Client: The target is a UspA domain-containing protein from Sphingomonadaceae.

Target sequence: MRIYLTVIDDTPEALIALRFAARRAVKTGGGVEILALLPPQEFIPFGGVQATIEDEQQRHAEGLVARAAGTLLEESGVRPSITVRSGDGPKVIRALIAENPQIAALVLGAAADGAPGALVTHFAADVGALPVPLMIVPGGLSAEAIDRLS

Starting minibinder: MSKAEKLAEAILENLKKSNSDPKVFVLWPDDENDKKPVALVYRDEDGEYKIEYFSSREEAMELWDSI

Folding the sequences together gives this model.
Amino acid sequence: MRIYLTVIDDTPEALIALRFAARRAVKTGGGVEILALLPPQEFIPFGGVQATIEDEQQRHAEGLVARAAGTLLEESGVRPSITVRSGDGPKVIRALIAENPQIAALVLGAAADGAPGALVTHFAADVGALPVPLMIVPGGLSAEAIDRLS
Amino acid sequence: MSKAEKLAEAILENLKKSNSDPKVFVLWPDDENDKKPVALVYRDEDGEYKIEYFSSREEAMELWDSI
């Protein structure tokens, strides 16, 4: 089974990439894995402040994942696998691909305006180290275009 | 040169430097003139790095079915 790995965050292009990955998974009989990235823990807090910050980050990620999974199920009938990890985005992504040999492609959304995004920029520069194909999907893709191009 | 073409060219150069073989799909529909919205960056059987542009996934189907 082919699993399409996608990364969810607050950006509209992340949702477009997710929908593209889901549509590709439907057409291939594959699956979707959703990665939600949490920031690396950088400061030395007093206990109450640290716990509050971590709790808010966790709840935000849980909300993004819940909405993304709900959208996928509603629109495509695909029930995704969900991974929540903290750390450096590219490093986490490479580790996840190494852990799951069923991951067949990394699907990333490129911002419609301005720079394409940190993950796209990173993997475009270092694509030779990526052991799976990279699919870069523009953030302005219409639902019709997603159906046609996926 | 479009954003997609610039990105595909950058990827091609990075693949040459790394001497590696991943396939990269860049989907960048131009506005209403999206004649060739699919770019594949890959290394062919002869070892040459190429960018090919297609009007549809079906035209790129041979390579896409591996994904």

Consultant: All structures and outcomes here are computed predictions, untested by experiment.

Client: What does F25Y, in the binder's first strand, do?

Consultant: It is expected to hurt. F25 rests against target M135 while its backbone pairs with target L134 and I136. Tyrosine leaves no reliable pose, so I can only infer that its hydroxyl suits this nonpolar spot poorly.

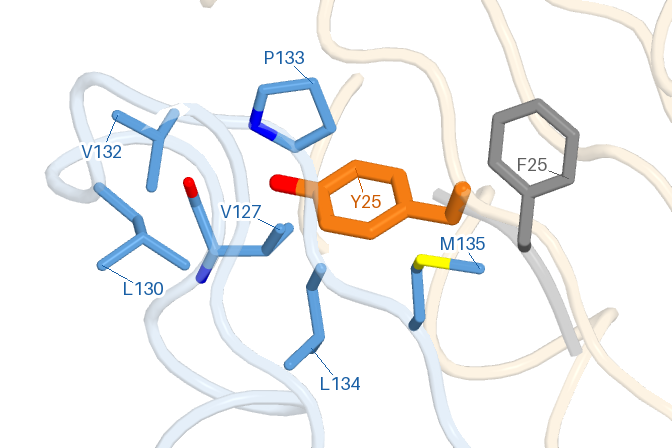
F25Y overlaid on the earlier pose near target L134 and M135, with the old side chain gray, the new orange and target residues blue. Here and below, any dashes link polar atoms that lie close in one sampled model; a bond that most other predictions lack is treated as absent in the text.

Client: And F25M?

Consultant: Predicted binding is much weaker, and the binder's placement is again uncertain. Methionine is nonpolar but flexible, so the two replacements together suggest a preference for a plain aromatic ring.

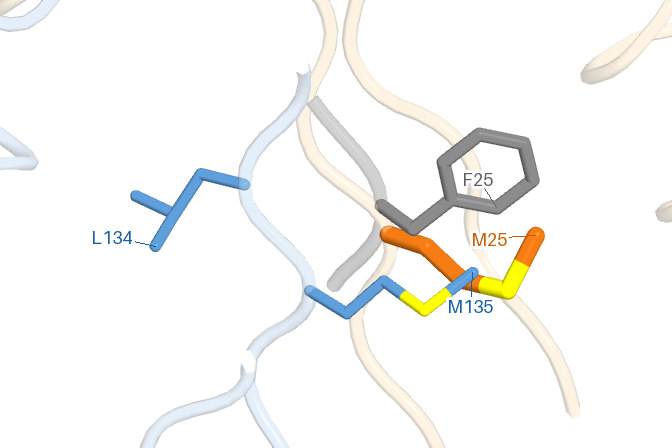
F25M beside target L134 and M135.

Client: What about I11K, in the first helix?

Consultant: That is expected to hurt badly. I11 sits against target A124, and with lysine no dependable complex emerges. The likely cost is burying a charge among hydrophobic side chains.

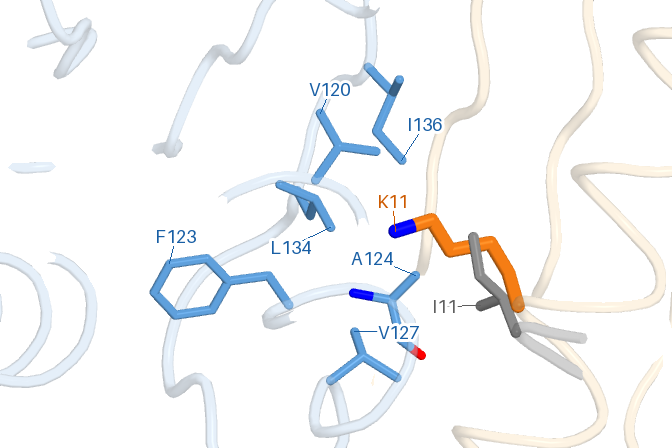
I11K overlaid on the earlier pose near target V120, A124 and V127.

Client: How does W64F, in the second helix, fare?

Consultant: Predicted binding is essentially unchanged. Neither ring touches the target consistently, though binder K3 loses a hydrogen bond to target G114. The start remains the incumbent, our best design so far.

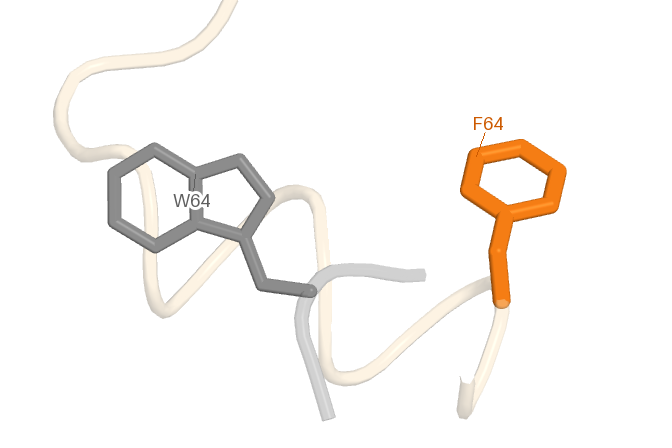
W64F, with no target residue near enough to draw.

Client: This round combines N14I in the first helix, L27W in the first strand and P37W in a loop.

Consultant: Together they make predicted binding far weaker. In the incumbent, N14 hydrogen-bonds to target A124's backbone, L27 lies against target F20 and V137, and P37 meets target L149. The variant cannot be placed reliably, and no single replacement can be blamed.

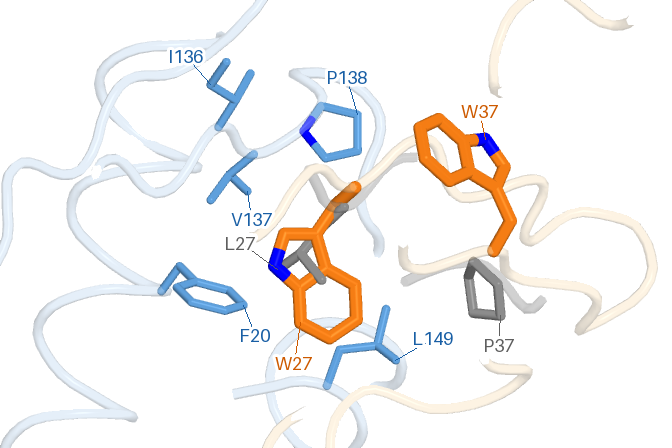
L27W and P37W overlaid on the earlier pose near target F20, V137 and L149.

Client: What of L7F in the first helix, with F25M and the loop replacement D34E?

Consultant: The set is expected to hurt. L7 normally nestles against target V120 and I136, while D34 only grazes target R148. F25M is a suspect, having done even worse alone, but there is no trustworthy pose to explain the difference.

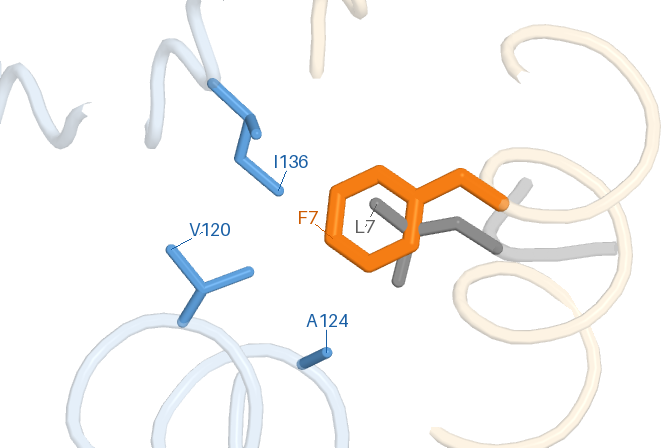
L7F overlaid on the earlier pose near target V120, A124 and I136.

Client: And P22N, in the loop before the first strand?

Consultant: Predicted binding is much stronger, making this the incumbent. Proline leaned on target V127 and G128; asparagine hydrogen-bonds to the backbone of target V127, L130 and V132. The binder shifts, and its W28 gains a hydrogen bond to target A111. Removing the rigid proline may let the two loops fit together better.

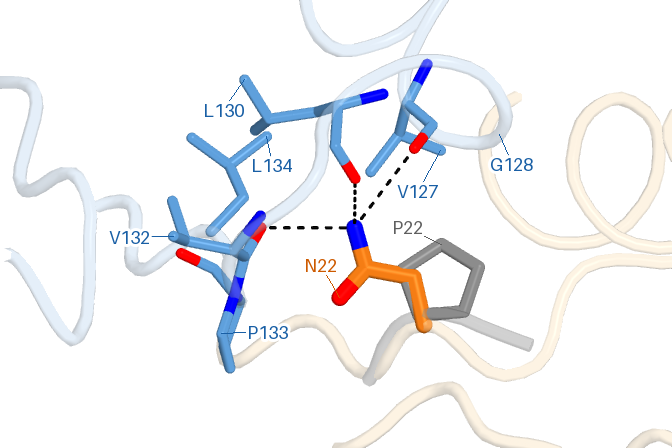
P22N beside target V127, G128, L130 and V132.

Client: What happens with S18Q in the first helix, V26I in the first strand and R57L in the second helix?

Consultant: They are expected to help, and all carry forward. Where serine simply touched target G128, the longer Q18 hydrogen-bonds to the backbone of target A125, V127 and G128. L57 removes a positive charge near target K27, contacts target F20 and forms a backbone hydrogen bond with target L149. I26, like valine, hardly reaches target I136. Q18 and L57 seem the likelier contributors, though neither is isolated.

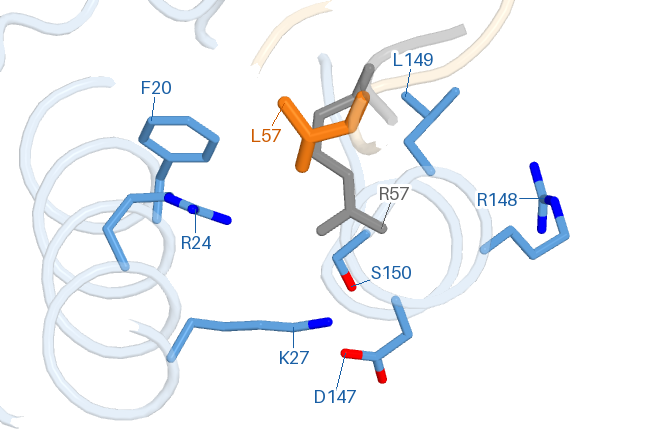
R57L near target F20, K27, L149 and S150.

Client: How about Q18F and L57A, with S20M in a loop?

Consultant: Predicted binding weakens. Phenylalanine cannot make Q18's side-chain hydrogen bonds and has no lasting contact. A57 keeps its backbone bond but stops packing against target F20 and L149. Binder M20 settles on target G128, apparently too little to compensate.

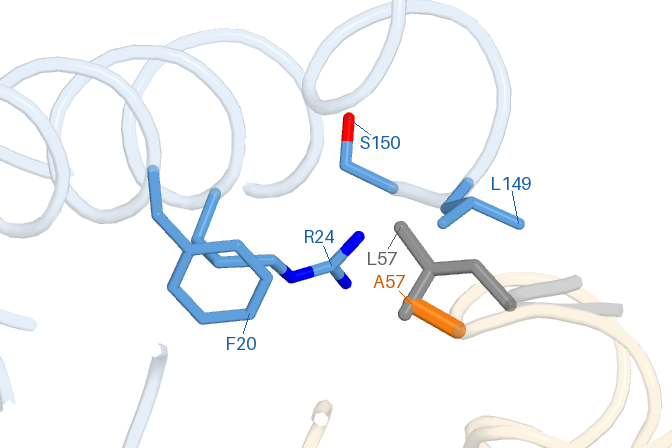
L57A near target F20, L149 and S150.

Client: And V24M in the first strand, W28M in the following loop, and L57Q?

Consultant: This combination is expected to hurt severely. M24 adds contact with target V127, but M28 largely gives up tryptophan's packing against target A110 and P138. Q57 hydrogen-bonds to target R24 while losing leucine's packing on target L149 and S150. Lost nonpolar contact plausibly outweighs the gains, though the effects cannot be separated.

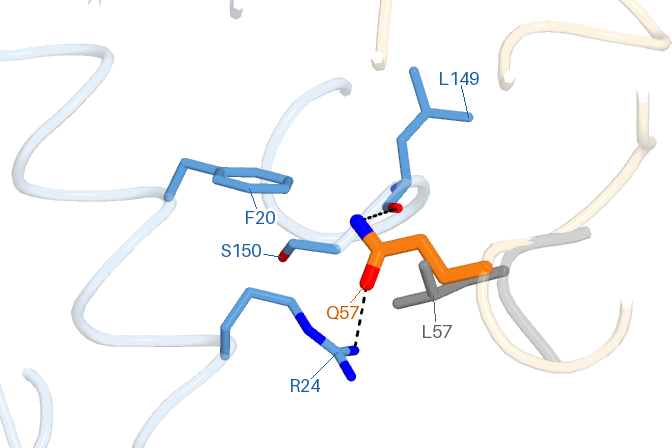
L57Q near target F20, R24 and L149.

Client: What does L27W do alone?

Consultant: Predicted binding stays about level, so the incumbent stands. Tryptophan keeps the backbone bond to target I136 and the contacts with target F20 and L149, trading target L141 for P138 and I146. This hydrophobic patch seems able to accommodate a large ring.

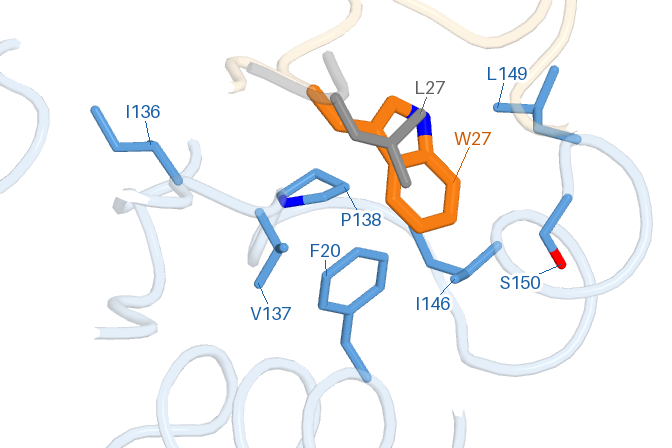
L27W among target F20, P138, I146 and L149.

Client: Suppose L27P comes with W64F and D65E in the second helix?

Consultant: Stronger binding is predicted, and this becomes the incumbent. P27 fits against target F20, V137 and L149, although proline, lacking an amide hydrogen, loses the backbone bond to target I136. W64's contacts with target P133 and M135 also go, as does D65's salt bridge to target R2. Elsewhere, binder K3, V24 and W28 gain contacts. These exchanges do not clearly explain the improvement or single out one replacement.

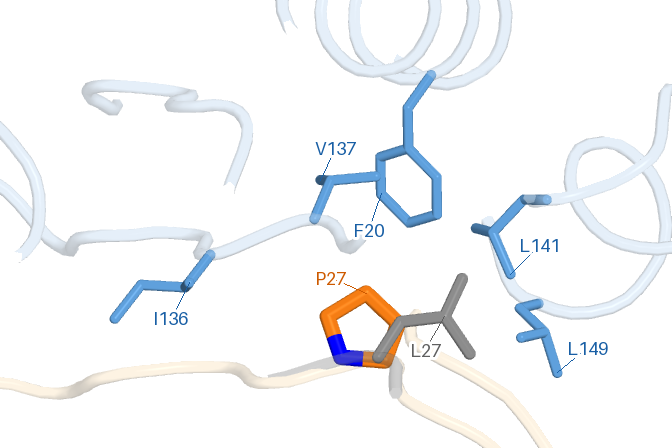
L27P among target F20, I136, V137 and L149.

Client: Then what about P27R?

Consultant: Predicted binding is far weaker. Arginine restores the backbone bond to target I136 and touches target P138 and L149, but leaves target F20 and V137. Since leucine, tryptophan and proline are all accommodated, charge on a nonpolar patch is the probable problem.

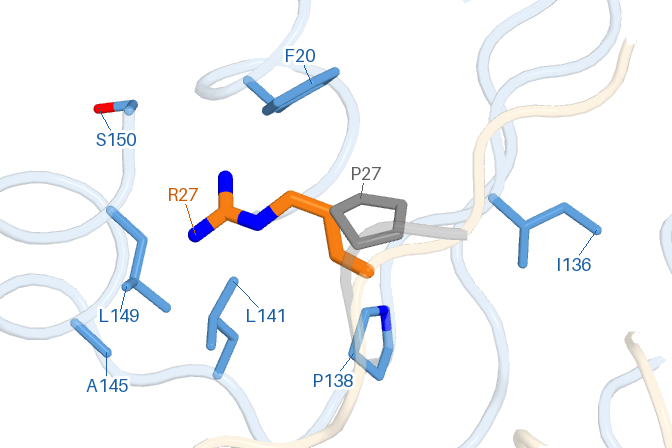
P27R near target F20, I136, P138 and L149.

Client: This round has P29I in a loop, plus L57M and E58D in the second helix.

Consultant: It is expected to hurt. I29 loses proline's contacts with target L141 and L149, whereas M57 retains leucine's partners. D58 exchanges a backbone bond with target S150 for salt bridges to target R24 and K27. The lost proline packing may matter, and the new charge pairs do not rescue the set.

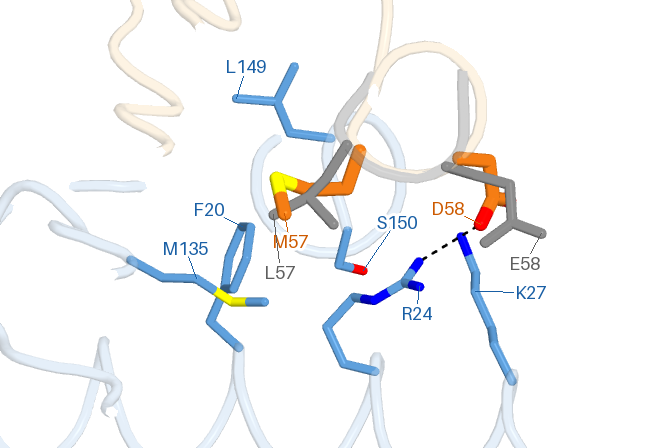
L57M and E58D near target F20, R24, K27 and S150.

Client: What about L15M in the first helix, W28Y, and V38I in the second strand?

Consultant: Weaker binding is predicted. Binder positions 15 and 38 still meet target V127 and L149, respectively. Y28 merely brushes target P138, where tryptophan covered target A110, A112 and P138, and binder L57 loses its backbone bond. As with W28M, a smaller side chain may be costly, but neither replacement appears alone.

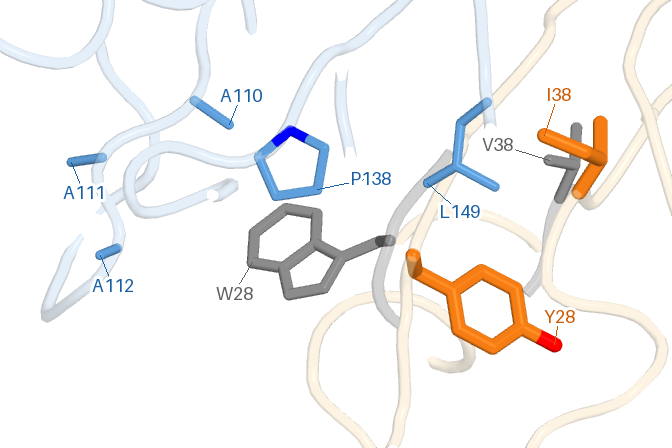
W28Y and V38I near target A110, A112, P138 and L149.

Client: And the helix replacements A10S, E59D and M61L?

Consultant: They make little difference to predicted binding and are not kept. Binder positions 10 and 59 have no regular target contact either way, and 61 only skims target R24. The binder's C-terminal end gains contacts with target R2 and P133, without evident benefit.

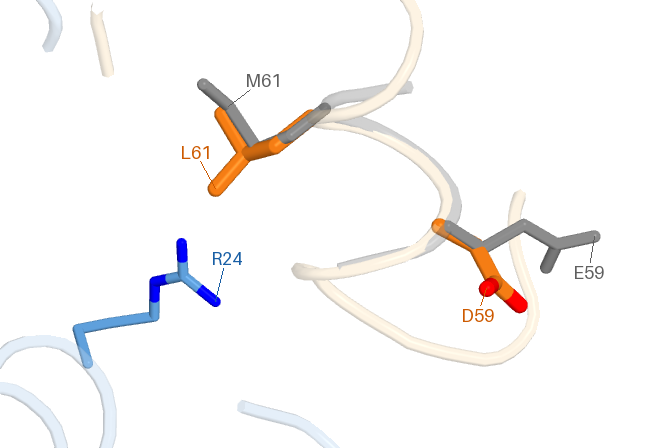
M61L and E59D, with target R24.

Client: How does N22I compare?

Consultant: Predicted binding is about equal, so N22 stays. Isoleucine replaces asparagine's hydrogen bonds with packing against target L130, P131 and V132. Those bonds therefore look dispensable, and P22N's gain may owe more to losing proline and fitting this target loop closely.

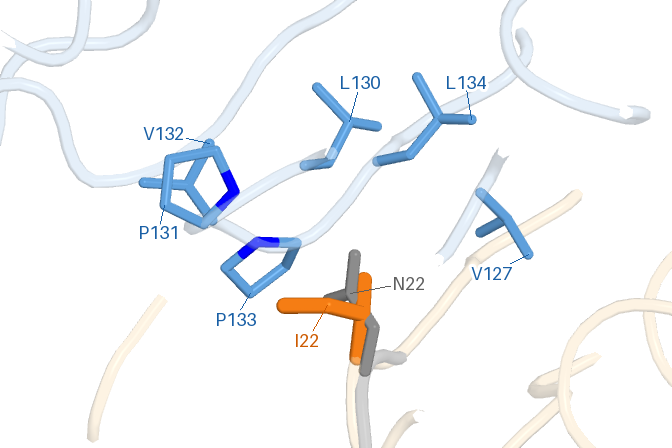
N22I beside target V127, L130, P131 and V132.

Client: Which design is best overall?

Consultant: The incumbent carrying S18Q, P22N, V26I, L27P, R57L, W64F and D65E, with a confidently modelled interface and much stronger predicted binding than the start.

Its sequence: MSKAEKLAEAILENLKKQNSDNKVFIPWPDDENDKKPVALVYRDEDGEYKIEYFSSLEEAMELFESI

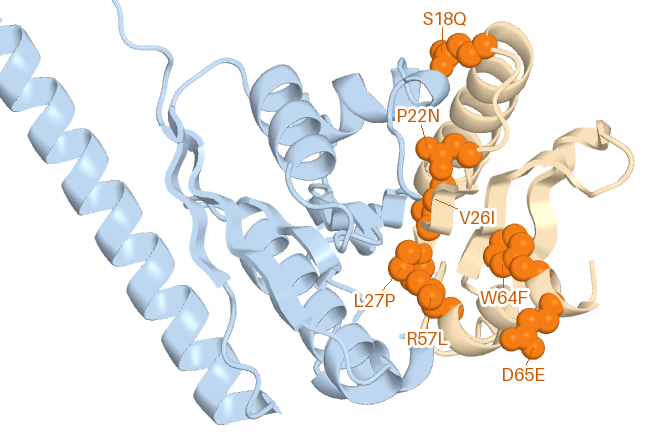
The final complex, with the target pale blue, the binder pale orange and side chains that differ from the start as orange spheres.

Client: So what does this target want from a binder?

Consultant: The predictions favor a strand whose backbone, at binder K23 and F25, pairs with target L134 and I136, with phenylalanine against target M135. Alongside it, binder L7, I11 and L15 provide a nonpolar helix face, while K3, N14 and Q18 hydrogen-bond to the target's backbone. Binder position 22 does well with asparagine or isoleucine in place of proline.

Around target F20 and L149, they favor nonpolar binder residues: proline, leucine or tryptophan at 27, proline at 29 and leucine at 57. Binder W28 adds a broad ring over target A110, A112 and P138. The preferences at 18, 28, 29 and 57 are less certain because they rest on combined replacements.

They argue against lysine at binder position 11, arginine at 27, and tyrosine or methionine at 25, and more tentatively against shrinking W28 or making position 57 small or polar.